A nanobody against a bacterial DUF4303 protein

The starting design is a 116-residue nanobody that rests all three CDR loops on a bacterial DUF4303 domain-containing protein. Every structure and binding outcome here is computed rather than measured.

Target sequence: MDFQVLQLKIEAAARAAFEQVRNKYAGQSFCGYALYSDSDAITVCPAVNSTDHLNKMIAGDPDDAIYYRWSPGEWDHEFEGAECFKDISNLLYNEVMSMQSAERHRDYKEKVYECCVAALESLKKEGFFSDMSESGVLVFTVSDDTNALECDWIARLNRNELAQEFQNWIGG

Starting nanobody: QLQLVESGGGLVQAGGSMRLSCAASGSIAQYAMGWHRQAPGKQRELVAAIVALLEIYDDSVKGRFTISRDNTKNTVYLQMNSLKVEDTAVYYCARSRSLLGEPEYWGQGTQVTVSS

This is the structural model for those sequences.
Amino acid sequence: MDFQVLQLKIEAAARAAFEQVRNKYAGQSFCGYALYSDSDAITVCPAVNSTDHLNKMIAGDPDDAIYYRWSPGEWDHEFEGAECFKDISNLLYNEVMSMQSAERHRDYKEKVYECCVAALESLKKEGFFSDMSESGVLVFTVSDDTNALECDWIARLNRNELAQEFQNWIGG
Amino acid sequence: QLQLVESGGGLVQAGGSMRLSCAASGSIAQYAMGWHRQAPGKQRELVAAIVALLEIYDDSVKGRFTISRDNTKNTVYLQMNSLKVEDTAVYYCARSRSLLGEPEYWGQGTQVTVSS
């Protein structure tokens, strides 16, 4: 697998997926963009959070405000644009199914997850997310117990005060 | 604890159709969801699984069964068409962290009986 090519494919798909949401919901303000994967690293999926949705969830459950900000599964546009990742997920599935060892699979997973984070970093660096709210967050997460990795990913993707909020919450 | 509750099972004639539903008490968005079945005297076997847009089917049901999910309702579906007597089984919903790993949570099962 050429992971530099994979990163470019993920970057293009992530751009296309968010553009679909921006176009469909042109009147909304956005406060979150995420990619997420499964614990086998055979899928990559997008999620977008609107500012109105976040405020509604917090108003209904203020003690869990940080959970709603950082949890893509709670977002109103979770999975929208997922079709942009279909070819990537087919490629990842075929690669994983051809593997014969758990150790090889673990090393592969870490590289796939790194491609997702690096793709988001690249989009951030070019100003792709500059129209999101001041408190907007970028997230990569997986369906595994990887709190230490998630803290590192969030620190790379977000400014210090937002990343510190997440780290304090997970540590608490 | 996550709870999975299957519904939609029952008696159906061969050639007929049936739709199973599985309601989860929590998020399914980042997980692999699957339908398994166990016929009398046989081992439980995977029927279909879904993770994101990737759908996997046992060869015996390809072209006849369709798995789908609605993440906003935390619900997974199994549409079963062209049912055969051999499809008679208890059908179980399951949630896994991965497609390749063992399910962590199982539903109680729903009986599907296909009569000739």
């Amino acid at each position: 697998m050429d992971f530099q090519v994979l990163q470019l494919k993920i970057e293009a798909a992530a751009r296309a997926a968010f553009e679909q949401v921006r176009n469909k919901y042109a009147g909304q303000s956005f406060c979150g963009y995420a990619l997420y994967s499964d614990s086998d690293a055979i899928t990559v999926c997008p999620a977008v959070n609107s500012t109105d949705h976040l405020n509604k969830m917090i108003a209904g459950d203020p003690d869990d405000a940080i959970y709603y900000r950082w949890s893509p599964g709670e977002w109103d546009h979770e999975f929208e644009g997922a079709e942009c990742f279909k070819d990537i997920s087919n490629l990842l599935y075929n690669e994983v199914m051809s593997m014969q060892s758990a150790e090889r699979h673990r090393d592969y997973k870490e590289k796939v997850y790194e491609c997702c984070v690096a793709a988001l970093e690249s989009l951030k660096k070019e100003g792709f997310f500059s129209d999101m709210s001041e408190s907007g967050v970028l997230v990569f997460t997986v369906s595994d117990d990887t709190n230490a990795l998630e803290c590192d990913w969030i620190a790379r993707l977000n400014r210090n005060e937002l990343a510190q909020e997440f780290q304090n919450w997970i540590g608490g | 604890q996550l709870q999975l509750v299957e519904s939609g099972g029952g008696l159906v004639q061969a050639g007929g159709s049936m739709r199973l539903s599985c309601a989860a008490s929590g998020s399914i968005a980042q997980y692999a969801m699957g339908w398994h079945r166990q016929a009398p005297g046989k081992q439980r076997e995977l029927v279909a699984a879904i993770v994101a847009l990737l759908e996997i089917y046992d060869d015996s049901v390809k072209g006849r069964f369709t798995i789908s999910r609605d993440n906003t309702k935390n619900t997974v579906y199994l549409q079963m068409n062209s049912l055969k007597v051999e499809d008679t089984a208890v059908y179980y919903c399951a949630r896994s962290r991965s497609l390749l790993g063992e399910p962590e949570y199982w539903g109680q099962g729903t009986q599907v009986t296909v009569s000739s």

Numbering is sequential along each chain. CDR1 touches the target's Tyr36, Glu78 and Ser143, while CDR2 lays aliphatic side chains on its Ile42, Thr43, Phe79 and Tyr93. CDR3 hydrogen-bonds to the target loop holding Ser39 and Asp40 and reaches the acidic pair Asp144 and Asp145. Each candidate is made from the best design so far, the parent, and compared with it.

The first candidate, L100I in CDR3, scores level with the parent and is not kept. Isoleucine still lies against the target's Asp40 and Met97, though a backbone hydrogen bond to Asp40 disappears. Either hydrophobic shape seems to suit the methionine.

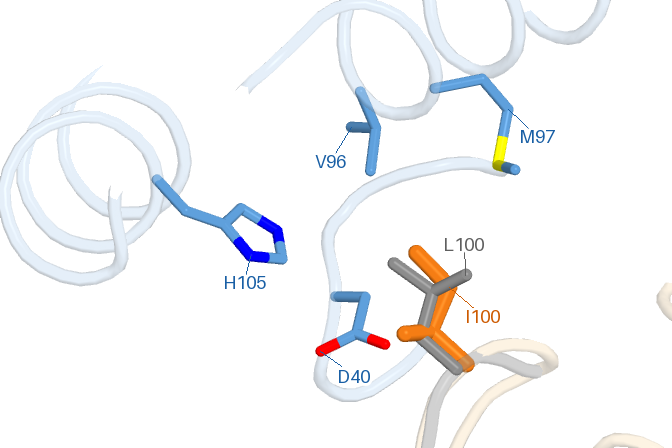
L100I, with the old side chain gray, the new one orange, and target residues including Asp40 and Met97 blue. These views use one predicted model apiece and draw its polar contacts as dashes; the text follows the consensus of the predictions, so the two can differ.

With A52T and I56L in CDR2, the nanobody is predicted to bind worse. Ala52 touches only the target's Thr43, whereas threonine also reaches Cys45 and Phe79. Leu56 keeps isoleucine's contact with target Tyr93. Crowding by the branched threonine is plausible, but either edit could be responsible.

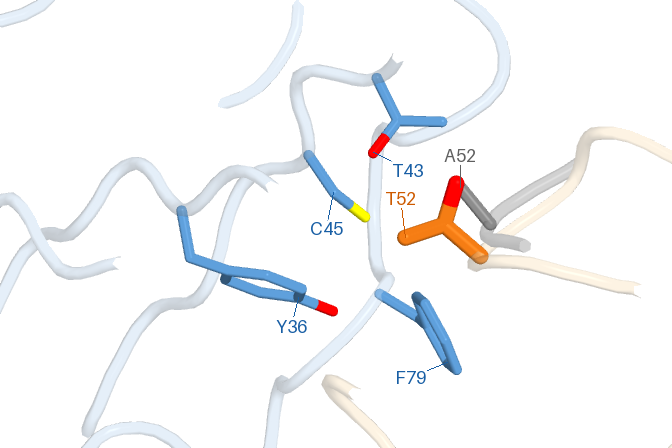
A52T beside target Thr43, Cys45 and Phe79.

Pairing A29Y with A52F scores below the parent. The alanines sit against the target's Glu78 and Thr43, respectively. The aromatic rings may be too bulky, but the model cannot place this candidate reliably, so there are no new contacts to interpret.

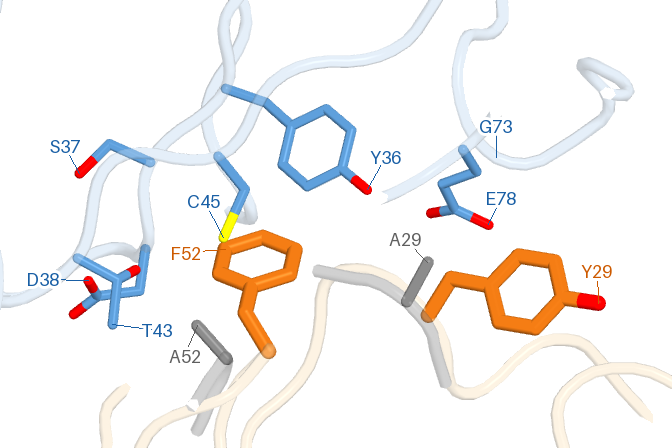
A52F and A29Y, with target Thr43, Cys45 and Glu78.

L54Y leaves predicted binding about the same, and the parent stays. Tyrosine preserves the contact with target Tyr93 and exchanges Ile42 for Asn90, suggesting room for a larger residue along this helix.

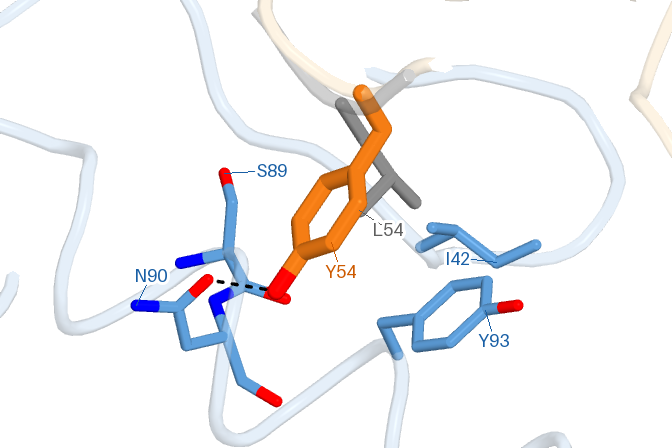
L54Y among target Ile42, Asn90 and Tyr93.

The candidate carrying A29N and R97Y is predicted to bind better and becomes the parent. In CDR1, the amide of Asn29 adds a hydrogen bond to target Glu78, which alanine's methyl group cannot offer. In CDR3, Tyr97 gives up arginine's salt bridges to Asp144 and Asp145 and leans on Ser143, retaining a backbone hydrogen bond to Ser39. The binder's Ser98 stops packing against that serine. Exposed salt bridges often yield little because water competes for the charges, though the gain cannot be assigned to one edit.

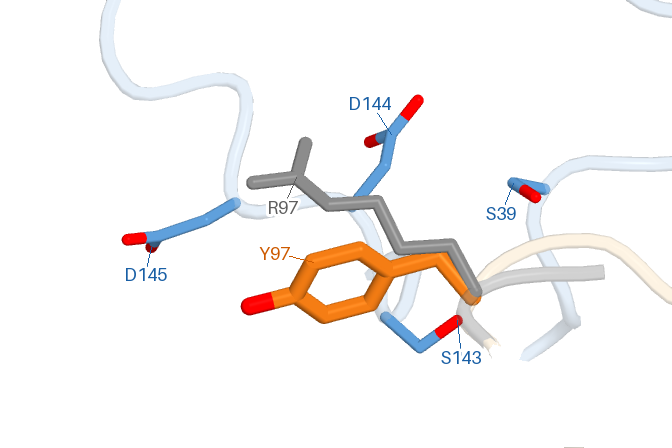
R97Y near target Ser39, Ser143, Asp144 and Asp145.

S98G scores above the parent and is carried forward. Serine's hydrogen bond to target Asp40 gives way to one from the glycine backbone to Ser39, and the binder's Tyr97 gains a backbone hydrogen bond to Ser143. Glycine's conformational freedom probably lets the CDR3 main chain settle against these target loops.

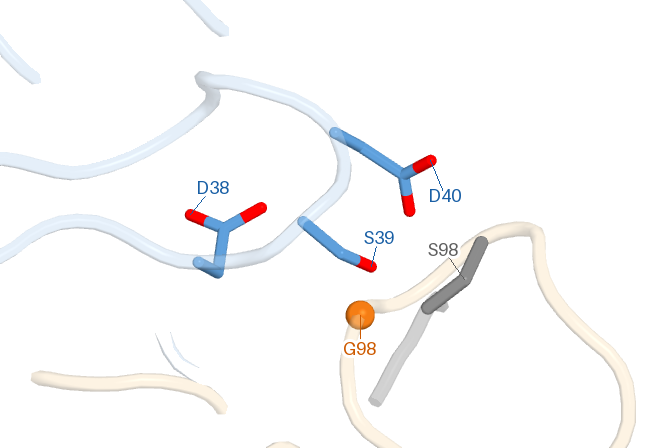
S98G beside target Asp38, Ser39 and Asp40.

At the same position, G98R is predicted to bind far worse. Arginine forms a salt bridge with target Asp40, but binder residues 97 and 98 both lose backbone hydrogen bonds to Ser39. Farther off, the binder's Tyr31 leaves Ser143 and its Val51 leaves Asp38, although Gln30 gains a backbone hydrogen bond to Ser143. Accommodating the long side chain appears to cost more than the charge pair returns.

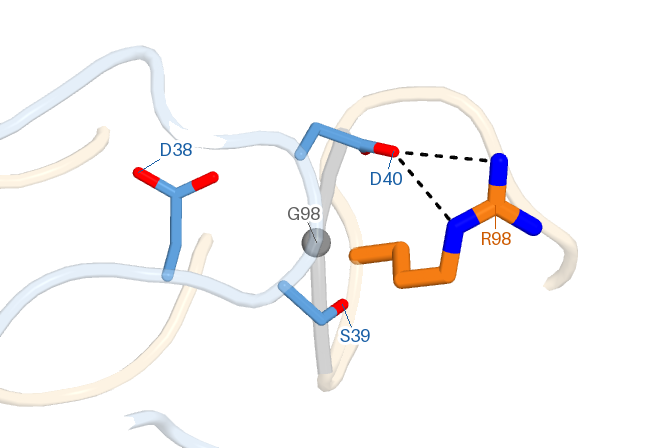
G98R with target Asp38, Ser39 and Asp40.

Together, A52G and G101Q score above the parent, and both are kept. Where alanine presses on target Thr43, Gly52 only grazes Thr43, Cys45 and Phe79. In CDR3, Gly101 hardly reaches the target, whereas glutamine lies against Ser39 and Asp40 and hydrogen-bonds to the latter. Binder residues 97 and 98 each give up a backbone hydrogen bond to Ser39. The benefit may come from relieved crowding, the new polar contact, or both.

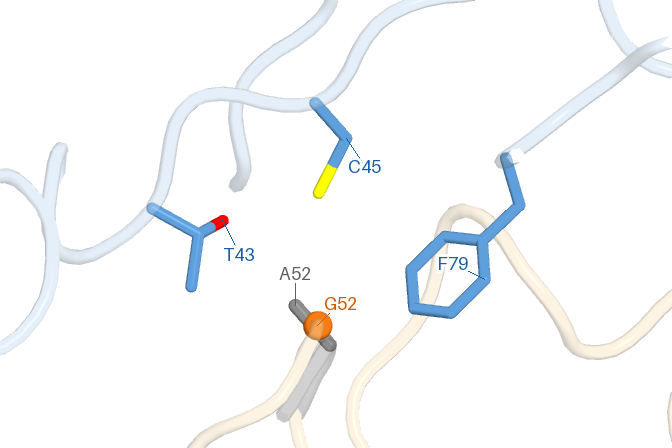
A52G facing target Thr43, Cys45 and Phe79.

The CDR1 edits N29R and Q30K put the candidate far below the parent. Arg29 replaces asparagine's hydrogen bond to target Glu78 with a salt bridge, while Lys30 keeps glutamine's contact with Tyr36 and adds Ser143. These contacts do not explain the drop, though stripping water from two charged groups may be costly.

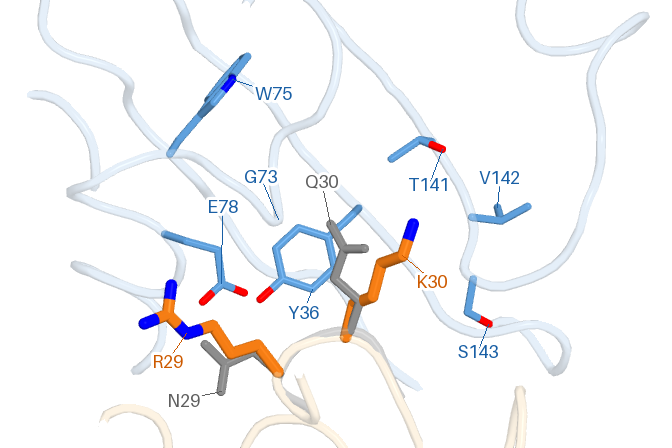
Q30K and N29R near target Tyr36, Glu78 and Ser143.

Combining L54I with Y97R makes no appreciable difference to predicted binding, and neither is adopted. Ile54 stays on the target's Ser89 and Tyr93, trading Thr43 and Asn90 for Ile42. Arg97 restores the salt bridges to Asp144 and Asp145. In CDR1, Gln30 gains hydrogen bonds to target Val142 and Ser143, while Asn29 meets Tyr36 but loses its bond to Glu78. Gains and losses may cancel.

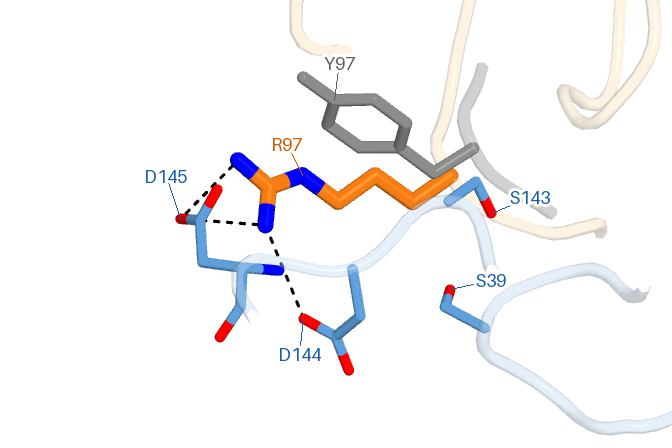
Y97R with target Ser39, Ser143, Asp144 and Asp145.

L54I alone scores on a par with the parent, so leucine remains. The side chain shifts from target Thr43 to Ile42 and holds Ser89, Asn90 and Tyr93. Read with the previous candidate, this suggests that arginine and tyrosine serve about equally at binder position 97.

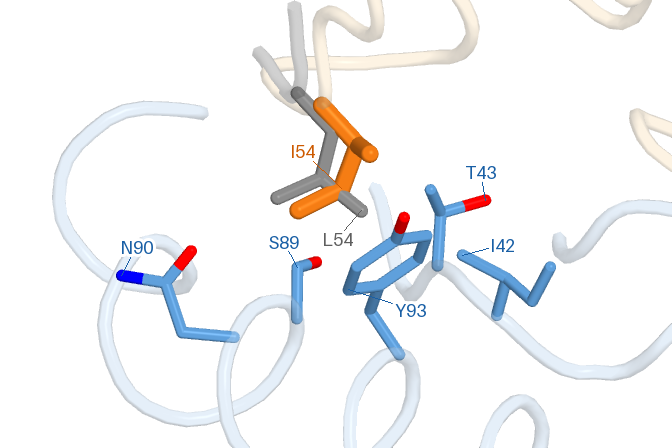
L54I among target Ile42, Thr43, Ser89, Asn90 and Tyr93.

A candidate with Q30Y and L53F is predicted to bind worse. Tyr30 extends beyond target Tyr36 to Pro72, Gly73 and Thr141, hydrogen-bonding to the Gly73 backbone. Phe53 retains leucine's contacts with Phe79, Ala82 and Glu83 but loses Lys86. One or both rigid rings may fit less comfortably than the flexible residues they replace, despite the added contacts.

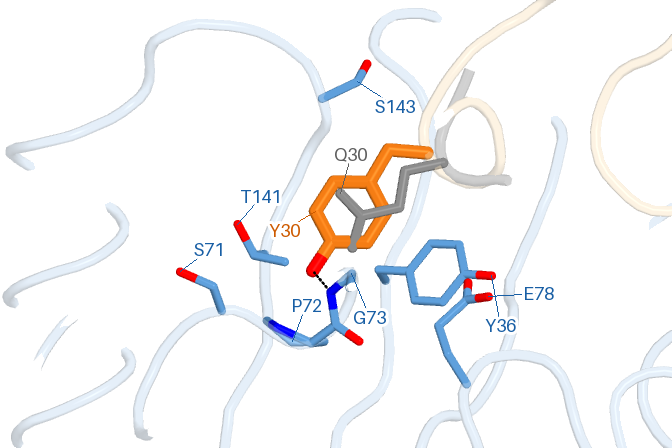
Q30Y beside target Tyr36, Pro72, Gly73 and Thr141.

In CDR3, L99R with Q101Y scores far below the parent. Arg99 keeps the backbone hydrogen bond to target Asp40 but abandons leucine's packing against Ile42 and Tyr93. Tyr101 finds no lasting partner in place of glutamine's hold on Ser39 and Asp40, and the binder's Leu100 also lets go of Asp40. CDR2 picks up contacts with Ile42, apparently too little to offset the loss of both hydrophobic and polar anchors.

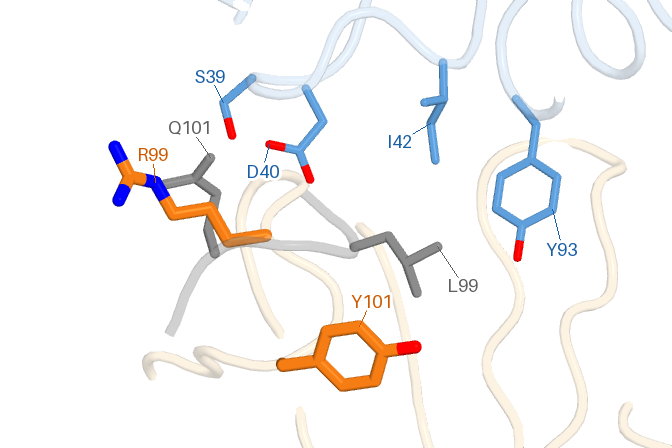
L99R and Q101Y with target Ser39, Asp40, Ile42 and Tyr93.

G52D is predicted to bind far worse. Aspartate pushes against the target's Thr43, Cys45 and Phe79, which glycine merely brushes. This probably buries an unpaired charge in a tight, largely nonpolar spot, consistent with the poorer showing of the threonine and phenylalanine candidates.

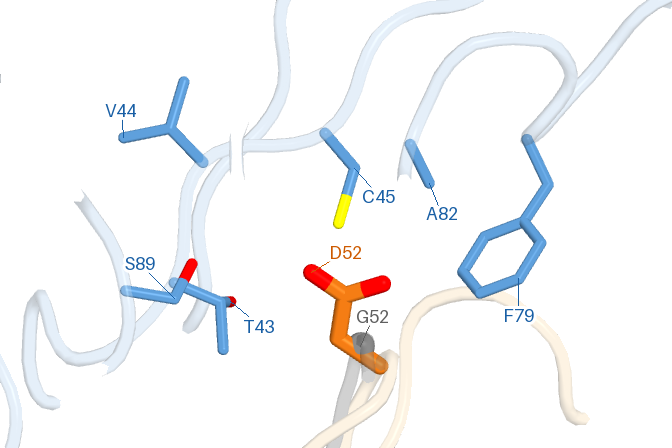
G52D facing target Thr43, Cys45 and Phe79.

With I56V, the candidate scores much like the parent, which is retained. Valine is one carbon smaller yet still reaches target Tyr93, so that carbon seems to contribute little.

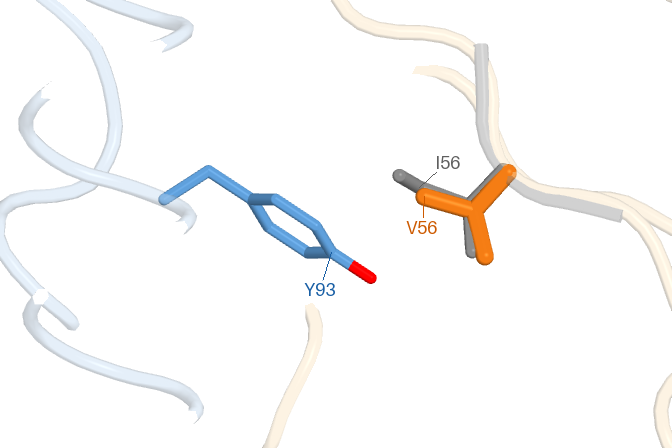
I56V beside target Tyr93.

The best design overall carries A29N, A52G, R97Y, S98G and G101Q. It is predicted to bind far better than the start, and its interface is modelled with confidence.

Final nanobody: QLQLVESGGGLVQAGGSMRLSCAASGSINQYAMGWHRQAPGKQRELVAAIVGLLEIYDDSVKGRFTISRDNTKNTVYLQMNSLKVEDTAVYYCARSYGLLQEPEYWGQGTQVTVSS

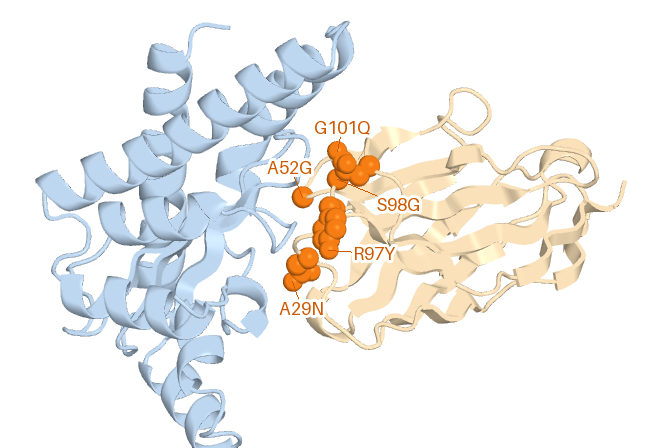
The final complex, with the target pale blue, the binder pale orange and the side chains that differ from the start as orange spheres.

Against this target, the predictions favor a CDR3 whose backbone hydrogen-bonds to Ser39, Asp40 and Ser143. That loop does best with glycine at 98, leucine at 99 against target Ile42 and Tyr93, leucine or isoleucine at 100 against Met97, and probably glutamine at 101. Position 97 accepts tyrosine or arginine. In CDR2 they favor minimal bulk at 52, surrounded by hydrophobic residues at 51, 53, 54 and 56, with latitude at the last two. In CDR1, neutral amides at 29 and 30 appear to suit the target's Glu78 and Tyr36.

The predictions discourage bulk or negative charge at 52, and adding positive charge simply because the target is acidic. Candidates with basic residues at 29 and 30, at 98 or at 99 all score far below their parents, even when a new salt bridge forms.